Editing a minibinder against ribosomal protein uS7c

The target was small ribosomal subunit protein uS7c.

Target sequence: MARKRISGKRVQPLDPKYQNSNVQNLVNHVLKLGKKQLAYRLVYKALELAESKTNQDAIEILDEAINQATPSTVVKARRIRGSAQQVPRDIKPETGKALAIRWLVSAARARTNVGMANKLANELIDASQGQGGAVRKRQETHRMAESNRQSAG

Starting binder sequence: GETEDERFERLLAEDLREAGFTDEEIARAVAKRPPDMSAEDWAYDIIFMQGQYEAELRAFLASQ

A model of the two together, with the target as the first chain:
């Protein structure tokens, strides 16, 4: 059976609760394959906790957290004259956003809070305020990119 | 009838089975819940490990 006759649009489904692509991308990063019912519940619980702790809209918190953690430039290892070197590379907004989501999830895991929902909520709140592990990762990445950005003249 | 702990244990088992974990691995996941942690929080921790660190999760479940 042919699977798709759609005109080339690659529109992923939106999450059923917030109808929001950032929420869906976060869920998909938590669990990429299989039945995602607990991944949805985890993310929704984290968003509810973030709202409860800040009295701010969960989607605004998430959007700002991603914005703060989104890099515009990364470093990439390349072989130059037989040695591995770090070379800066500007990246597209969509790629940067995916990295931000990955860094938010990774930074949340490293936190000492009880339970993954609390860890994720606190990382999102901190990132939305320009703090936290994901934002520090973005800052470090930008510093590395700048230090490796040389004028070859 | 189902308690919250029973519900999250069931949801955890369902998601792990879909991901290809054996009944033995699933039983160990349920049994390894710390006594002071709710089944909900435990399910979130396990699913997060499964999504991010599946090899580490399987090693954890295989350990005593």
């Amino acid at each position: 059976m042919a699977r798709k006759r759609i005109s080339g649009k690659r529109v992923q489904p939106l999450d059923p609760k917030y109808q929001n692509s950032n929420v869906q991308n976060l869920v998909n990063h938590v669990l990429k394959l299989g039945k995602k019912q607990l991944a949805y519940r985890l993310v929704y619980k984290a968003l509810e906790l973030a709202e409860s702790k800040t009295n701010q809209d969960a989607i605004e918190i998430l959007d700002e957290a991603i914005n703060q953690a989104t890099p515009s430039t990364v470093v990439k290892a390349r072989r130059i004259r037989g040695s591995a070197q770090q070379v800066p590379r500007d990246i597209k907004p969509e790629t940067g956003k995916a990295l931000a989501i990955r860094w938010l999830v990774s930074a949340a895991r490293a936190r000492t809070n009880v339970g993954m929902a609390n860890k994720l909520a606190n990382e999102l709140i901190d990132a939305s305020q320009g703090q936290g592990g994901a934002v520090r990762k973005r800052q470090e990445t930008h510093r590395m990119a700048e230090s490796n950005r040389q004028s070859a003249g | 009838g189902e308690t919250e702990d029973e519900r999250f244990e069931r949801l955890l088992a369902e998601d792990l089975r879909e991901a290809g974990f054996t009944d033995e691995e699933i039983a160990r996941a349920v049994a390894k819940r710390p006594p002071d942690m709710s089944a909900e929080d435990w399910a979130y921790d396990i699913i997060f490990m499964q999504g991010q660190y599946e090899a580490e999760l399987r090693a954890f479940l295989a350990s005593q």

All structures and effects on binding described here were computed, and none was tested in an experiment.

1. The first variant combined L12I in the binder's first helix with I47F in its third. Both original residues packed against the target's L38. The predicted effect was strongly negative, and the starting design remained the current lead. No reliable bound arrangement emerged. Branching near the backbone at position 12 or a bulky ring at 47 might have spoiled the fit around L38, but the two could not be separated.

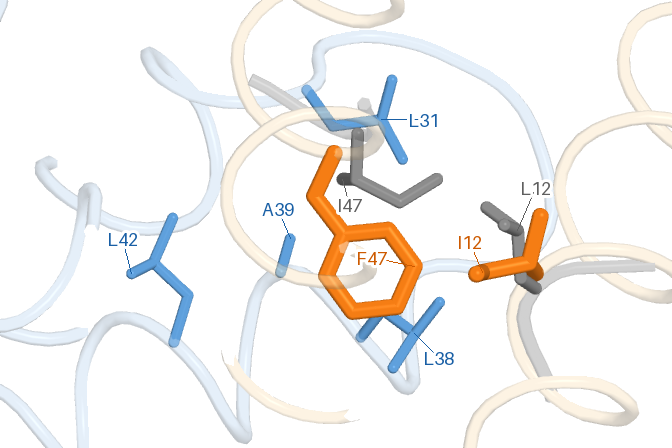
L12I and I47F are overlaid on the earlier pose near target L31, L38, A39 and L42, with old side chains gray, new ones orange and target residues blue. Each close-up shows one of several predicted models, with close polar atoms joined by dashes; the text goes by what most predictions agree on, which may be fewer bonds.

2. D15E lengthened an acidic side chain in the first helix by one carbon. The aspartate had packed against target Q37 and L38, hydrogen bonding to Q37 and to the L38 backbone. The variant underperformed badly in silico and was dropped. It could not be placed on the target with confidence. Since the charge was unchanged, side-chain length was the likely problem.

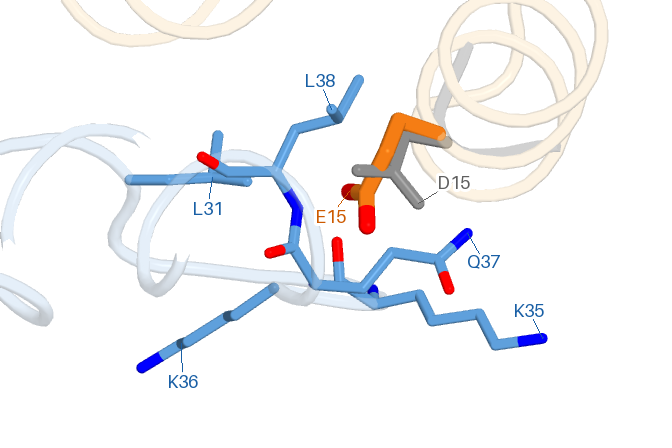
D15E is overlaid on the earlier pose beside target K35, K36, Q37 and L38.

3. D15L gave the same aspartate, with its bonds to target Q37 and the L38 backbone, a nonpolar replacement of similar shape. The predicted effect was large and negative, so the current lead stood. Again the complex was too uncertain to interpret. Leucine's side chain cannot form hydrogen bonds, suggesting that this site needed polar atoms as well as a suitable size.

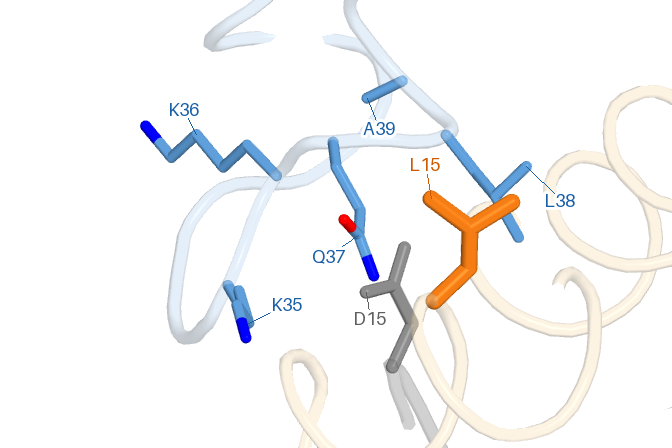
D15L is overlaid on the earlier pose near target Q37, L38 and A39.

4. D45N turned an acid in the third helix into its neutral amide. D45 had hydrogen bonded to the backbone of target M116. This variant fell far short of the current lead in silico and was discarded. It had no dependable binding geometry. A charged carboxylate generally accepts a hydrogen bond from a backbone NH more strongly than an amide does, which may have mattered here.

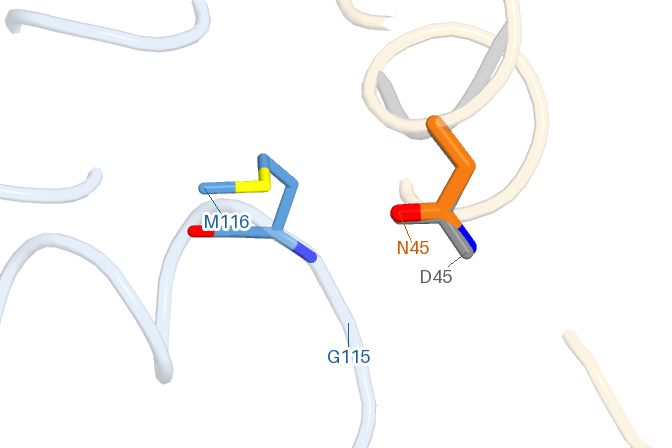
D45N is overlaid on the earlier pose next to target G115 and M116.

5. R7E and E14V were made together in the first helix. R7 had sat near the target's like-charged R41, while E14 had formed a salt bridge with target K35 and a hydrogen bond to Q37. The pair outperformed the starting design in silico, and this variant became the current lead. E7 formed a salt bridge with R41, whereas V14 only grazed K35 and Q37. Binder L11 also lost contact with R41, and binder D15 lost its bond to Q37. Turning repulsion into attraction plausibly outweighed these losses, although this variant alone could not assign credit.

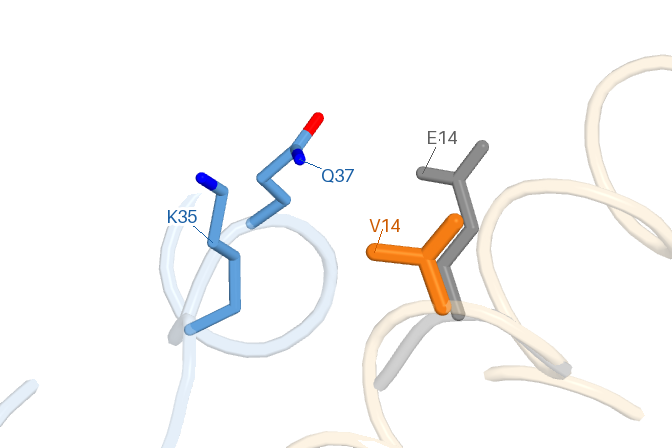
E14V is shown with target K35 and Q37.

6. F8Y added a hydroxyl to a first-helix ring that packed against target L38. The predicted effect was positive, and the edit was carried forward. Y8 retained the L38 contact and both packed against and hydrogen bonded to target R41, which binder L11 now touched again. Tyrosine probably suited this spot because it could serve a nonpolar neighbor and a charged one at once.

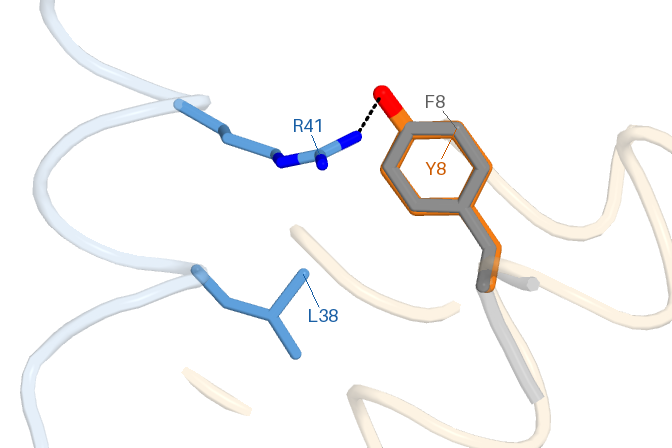
F8Y is shown with target L38 and R41.

7. D15E was tried in the updated lead, where the aspartate packed against target L38 and bonded to its backbone. In silico the variant underperformed by a wide margin, and D15 stayed. The model settled on no trustworthy placement. The changes elsewhere in the helix had apparently not made the longer side chain acceptable.

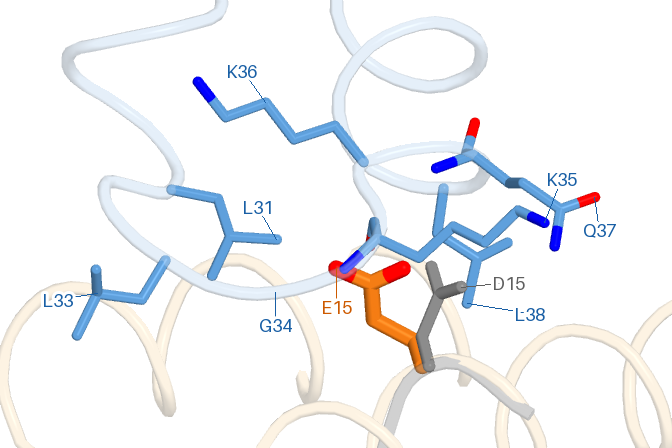
D15E is overlaid on the earlier pose along target L33, G34, K35, K36, Q37 and L38.

8. L11V shortened a first-helix residue that packed against target L38 and R41, while F48Y added a hydroxyl to a third-helix ring lying against target V105, R109 and M116. The predicted effect was negative, and neither edit was kept. The binder shifted, leaving V11 against Q37 and L38, and Y48 against R109 alone. Binder E4 gained a salt bridge with target K45, among other new contacts, but binder L12 and D15 stopped packing on L38. Poorer nonpolar packing may have outweighed the gains, though either edit could have been responsible.

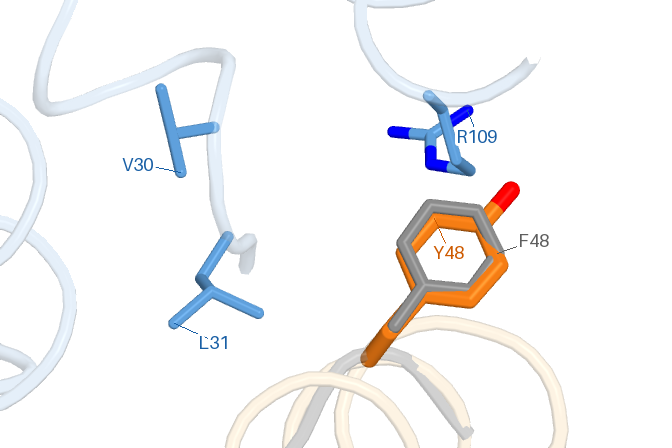
F48Y is shown near target V30, L31 and R109, with the old binder overlaid on the new pose.

9. V14E restored the original glutamate in place of a valine that made only marginal contact with target Q37. The variant outperformed the current lead in silico and replaced it. E14 recovered its salt bridge with target K35 and its hydrogen bond to Q37. Binder D15 also regained its Q37 bond and touched K35, while binder L11 reached Q37. This polar patch seemed to favor a long acidic side chain, implying that R7E had supplied the benefit in variant 5.

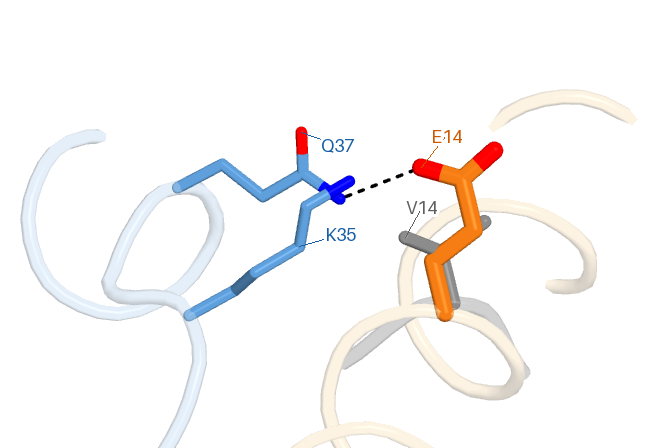
V14E is shown with target K35 and Q37.

10. D15E was tested with E14 back beside it. The aspartate now packed against target K35, Q37 and L38 and bonded to Q37 and the L38 backbone. The predicted effect was sharply negative, leaving the current lead unchanged. This time contacts could be read: E15 bonded to the backbone of target K35, K36 and Q37, but the L38 backbone bond was gone, as was the bond from binder E14 to Q37. The new bonds apparently could not substitute for the geometry that the shorter aspartate provided.

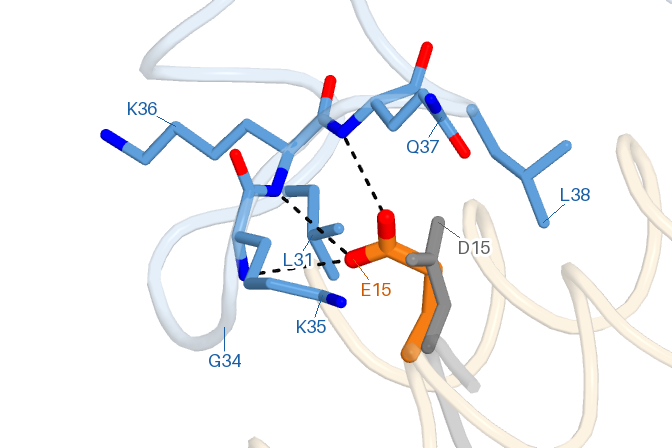
D15E is shown among target K35, K36, Q37 and L38.

11. Q50L replaced a third-helix glutamine that scarcely reached target L31. Its predicted effect was positive, and the variant became the current lead. L50 packed against L31. Binder I47 also gained contact with target A39, and binder Y44 bonded to the backbone of target R41. Pairing two leucines likely extended the hydrophobic interface where the polar glutamine had contributed little.

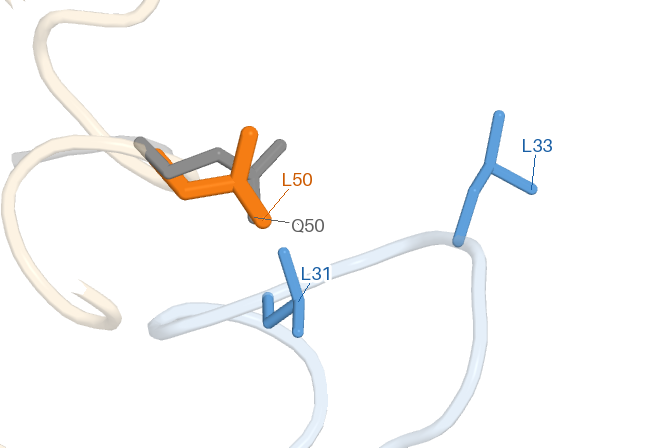
Q50L is shown with target L31 and L33.

12. Q52L made the same substitution two positions along. Q52 had hydrogen bonded to the backbone of target H29 and V30 and packed against V105. The variant heavily underperformed in silico and was set aside. L52 touched V105 and R109 but could not make the backbone bonds, and the salt bridge between binder E14 and target K35 also disappeared. Unlike Q50, this glutamine had specific polar partners, and extra packing probably could not repay their loss.

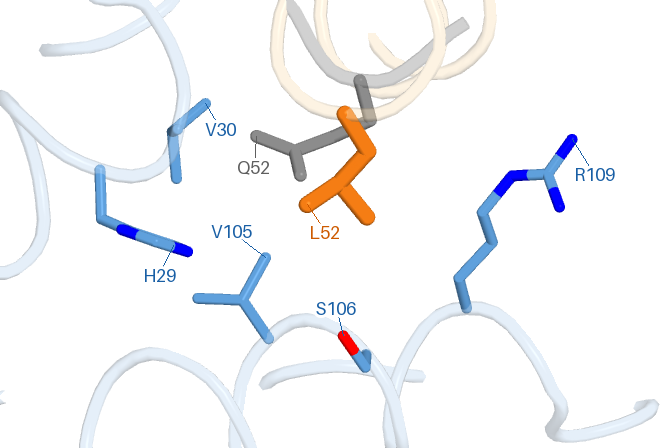
Q52L is shown with target H29, V30, V105 and R109.

13. D45W put a large aromatic residue in place of the aspartate bonded to the backbone of target M116. The predicted effect was strongly negative, so D45 was retained. No credible complex was obtained. Because both a similarly sized amide and a bulky ring had fared poorly, the missing carboxylate was the simplest shared explanation.

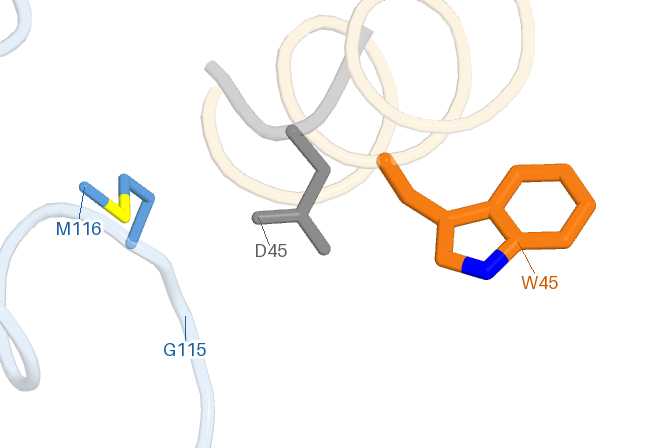
D45W is overlaid on the earlier pose next to target G115 and M116.

14. A43R and Y44L changed neighbors in the third helix. A43 had packed against target L38, while Y44 lay against target R41, L42, K45 and A117 and bonded to the R41 backbone. Together they underperformed severely in silico, and the current lead was kept. The binder's position was left unresolved. Arginine might have crowded L38 and added positive charge near a basic surface, or leucine might have covered too little of the tyrosine's site. Neither edit was tested alone.

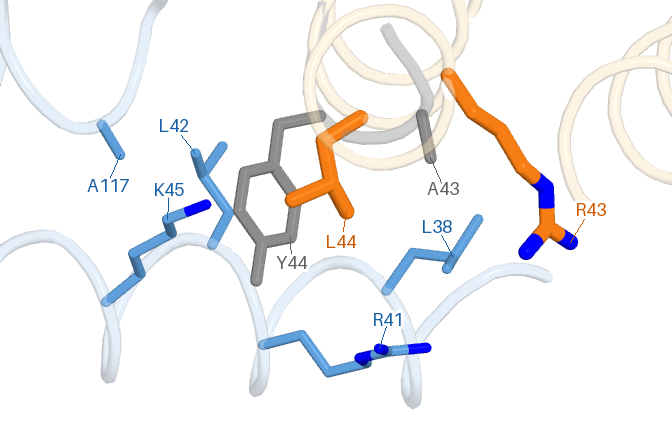
A43R and Y44L are overlaid on the earlier pose near target L38, R41, L42, K45 and A117.

15. L11Y enlarged the first-helix leucine that packed against target Q37, L38 and R41. The predicted effect was negative and large, and the edit was rejected. Y11 kept all three contacts and added a hydrogen bond to R41. However, binder E7 lost its salt bridge with R41, binder Y44 lost its bond to that residue's backbone, and binder I47 traded target A39 for L31. The ring may have disturbed an already well-occupied site around R41, costing more than its new bond returned.

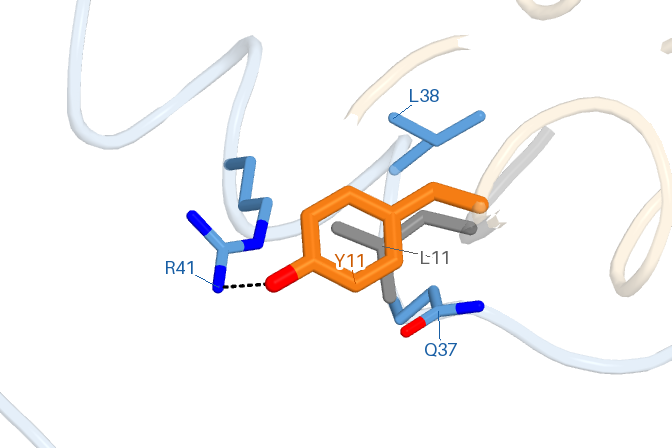
L11Y is shown with target Q37, L38 and R41.

16. L12M gave the first helix a more flexible, unbranched side chain where leucine had packed against target L38. The variant underperformed in silico and was not adopted. M12 made only slight contact with L38. Although binder Y44 now touched L38, binder E14 lost its K35 salt bridge, and both E14 and D15 lost their bonds to target Q37. Leucine's shape probably helped seat the helix so that these polar contacts could form.

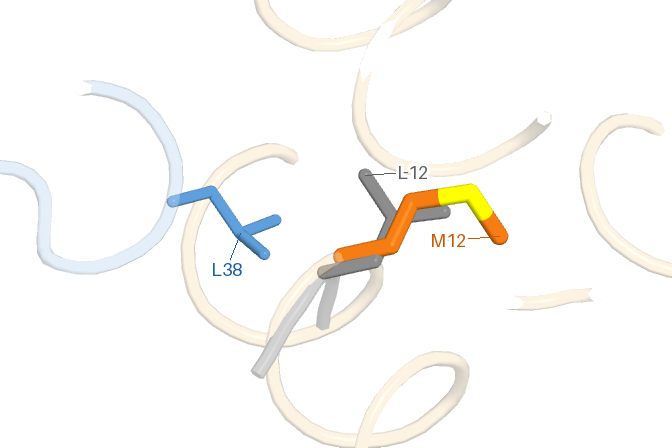
L12M is shown with target L38.

The best design overall was variant 11, which carried R7E, F8Y and Q50L. It far outperformed the starting design in silico, and its interface was predicted with confidence.

Final binder sequence: GETEDEEYERLLAEDLREAGFTDEEIARAVAKRPPDMSAEDWAYDIIFMLGQYEAELRAFLASQ

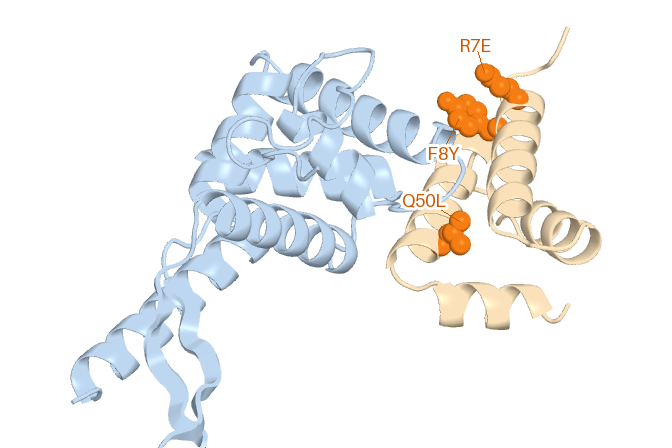
The whole final complex is shown with the target pale blue, the binder pale orange and the side chains that differ from the start as orange spheres.

For this target, the predictions favored a close nonpolar fit around its L38, supplied by binder Y8, L11, L12, A43 and I47, with L50 extending the packing to target L31. Binder Y44 lay across target R41, L42, K45 and A117, and binder F48 covered target V105, R109 and M116, although these two aromatics were changed only in paired edits. The target's basic residues were best met by acids, with binder E7 facing R41 and binder E14 facing K35, while the Y8 hydroxyl gave R41 another partner.

The predictions also favored three precise links to the target backbone: aspartate at binder position 15 for L38, aspartate at 45 for M116, and glutamine at 52 for H29 and V30. They argued against replacing any of these, even conservatively at 15 or 45, against reshaping the leucines at 11 and 12, and against placing positive charge near target R41. Added contacts tended to help when the existing polar network survived.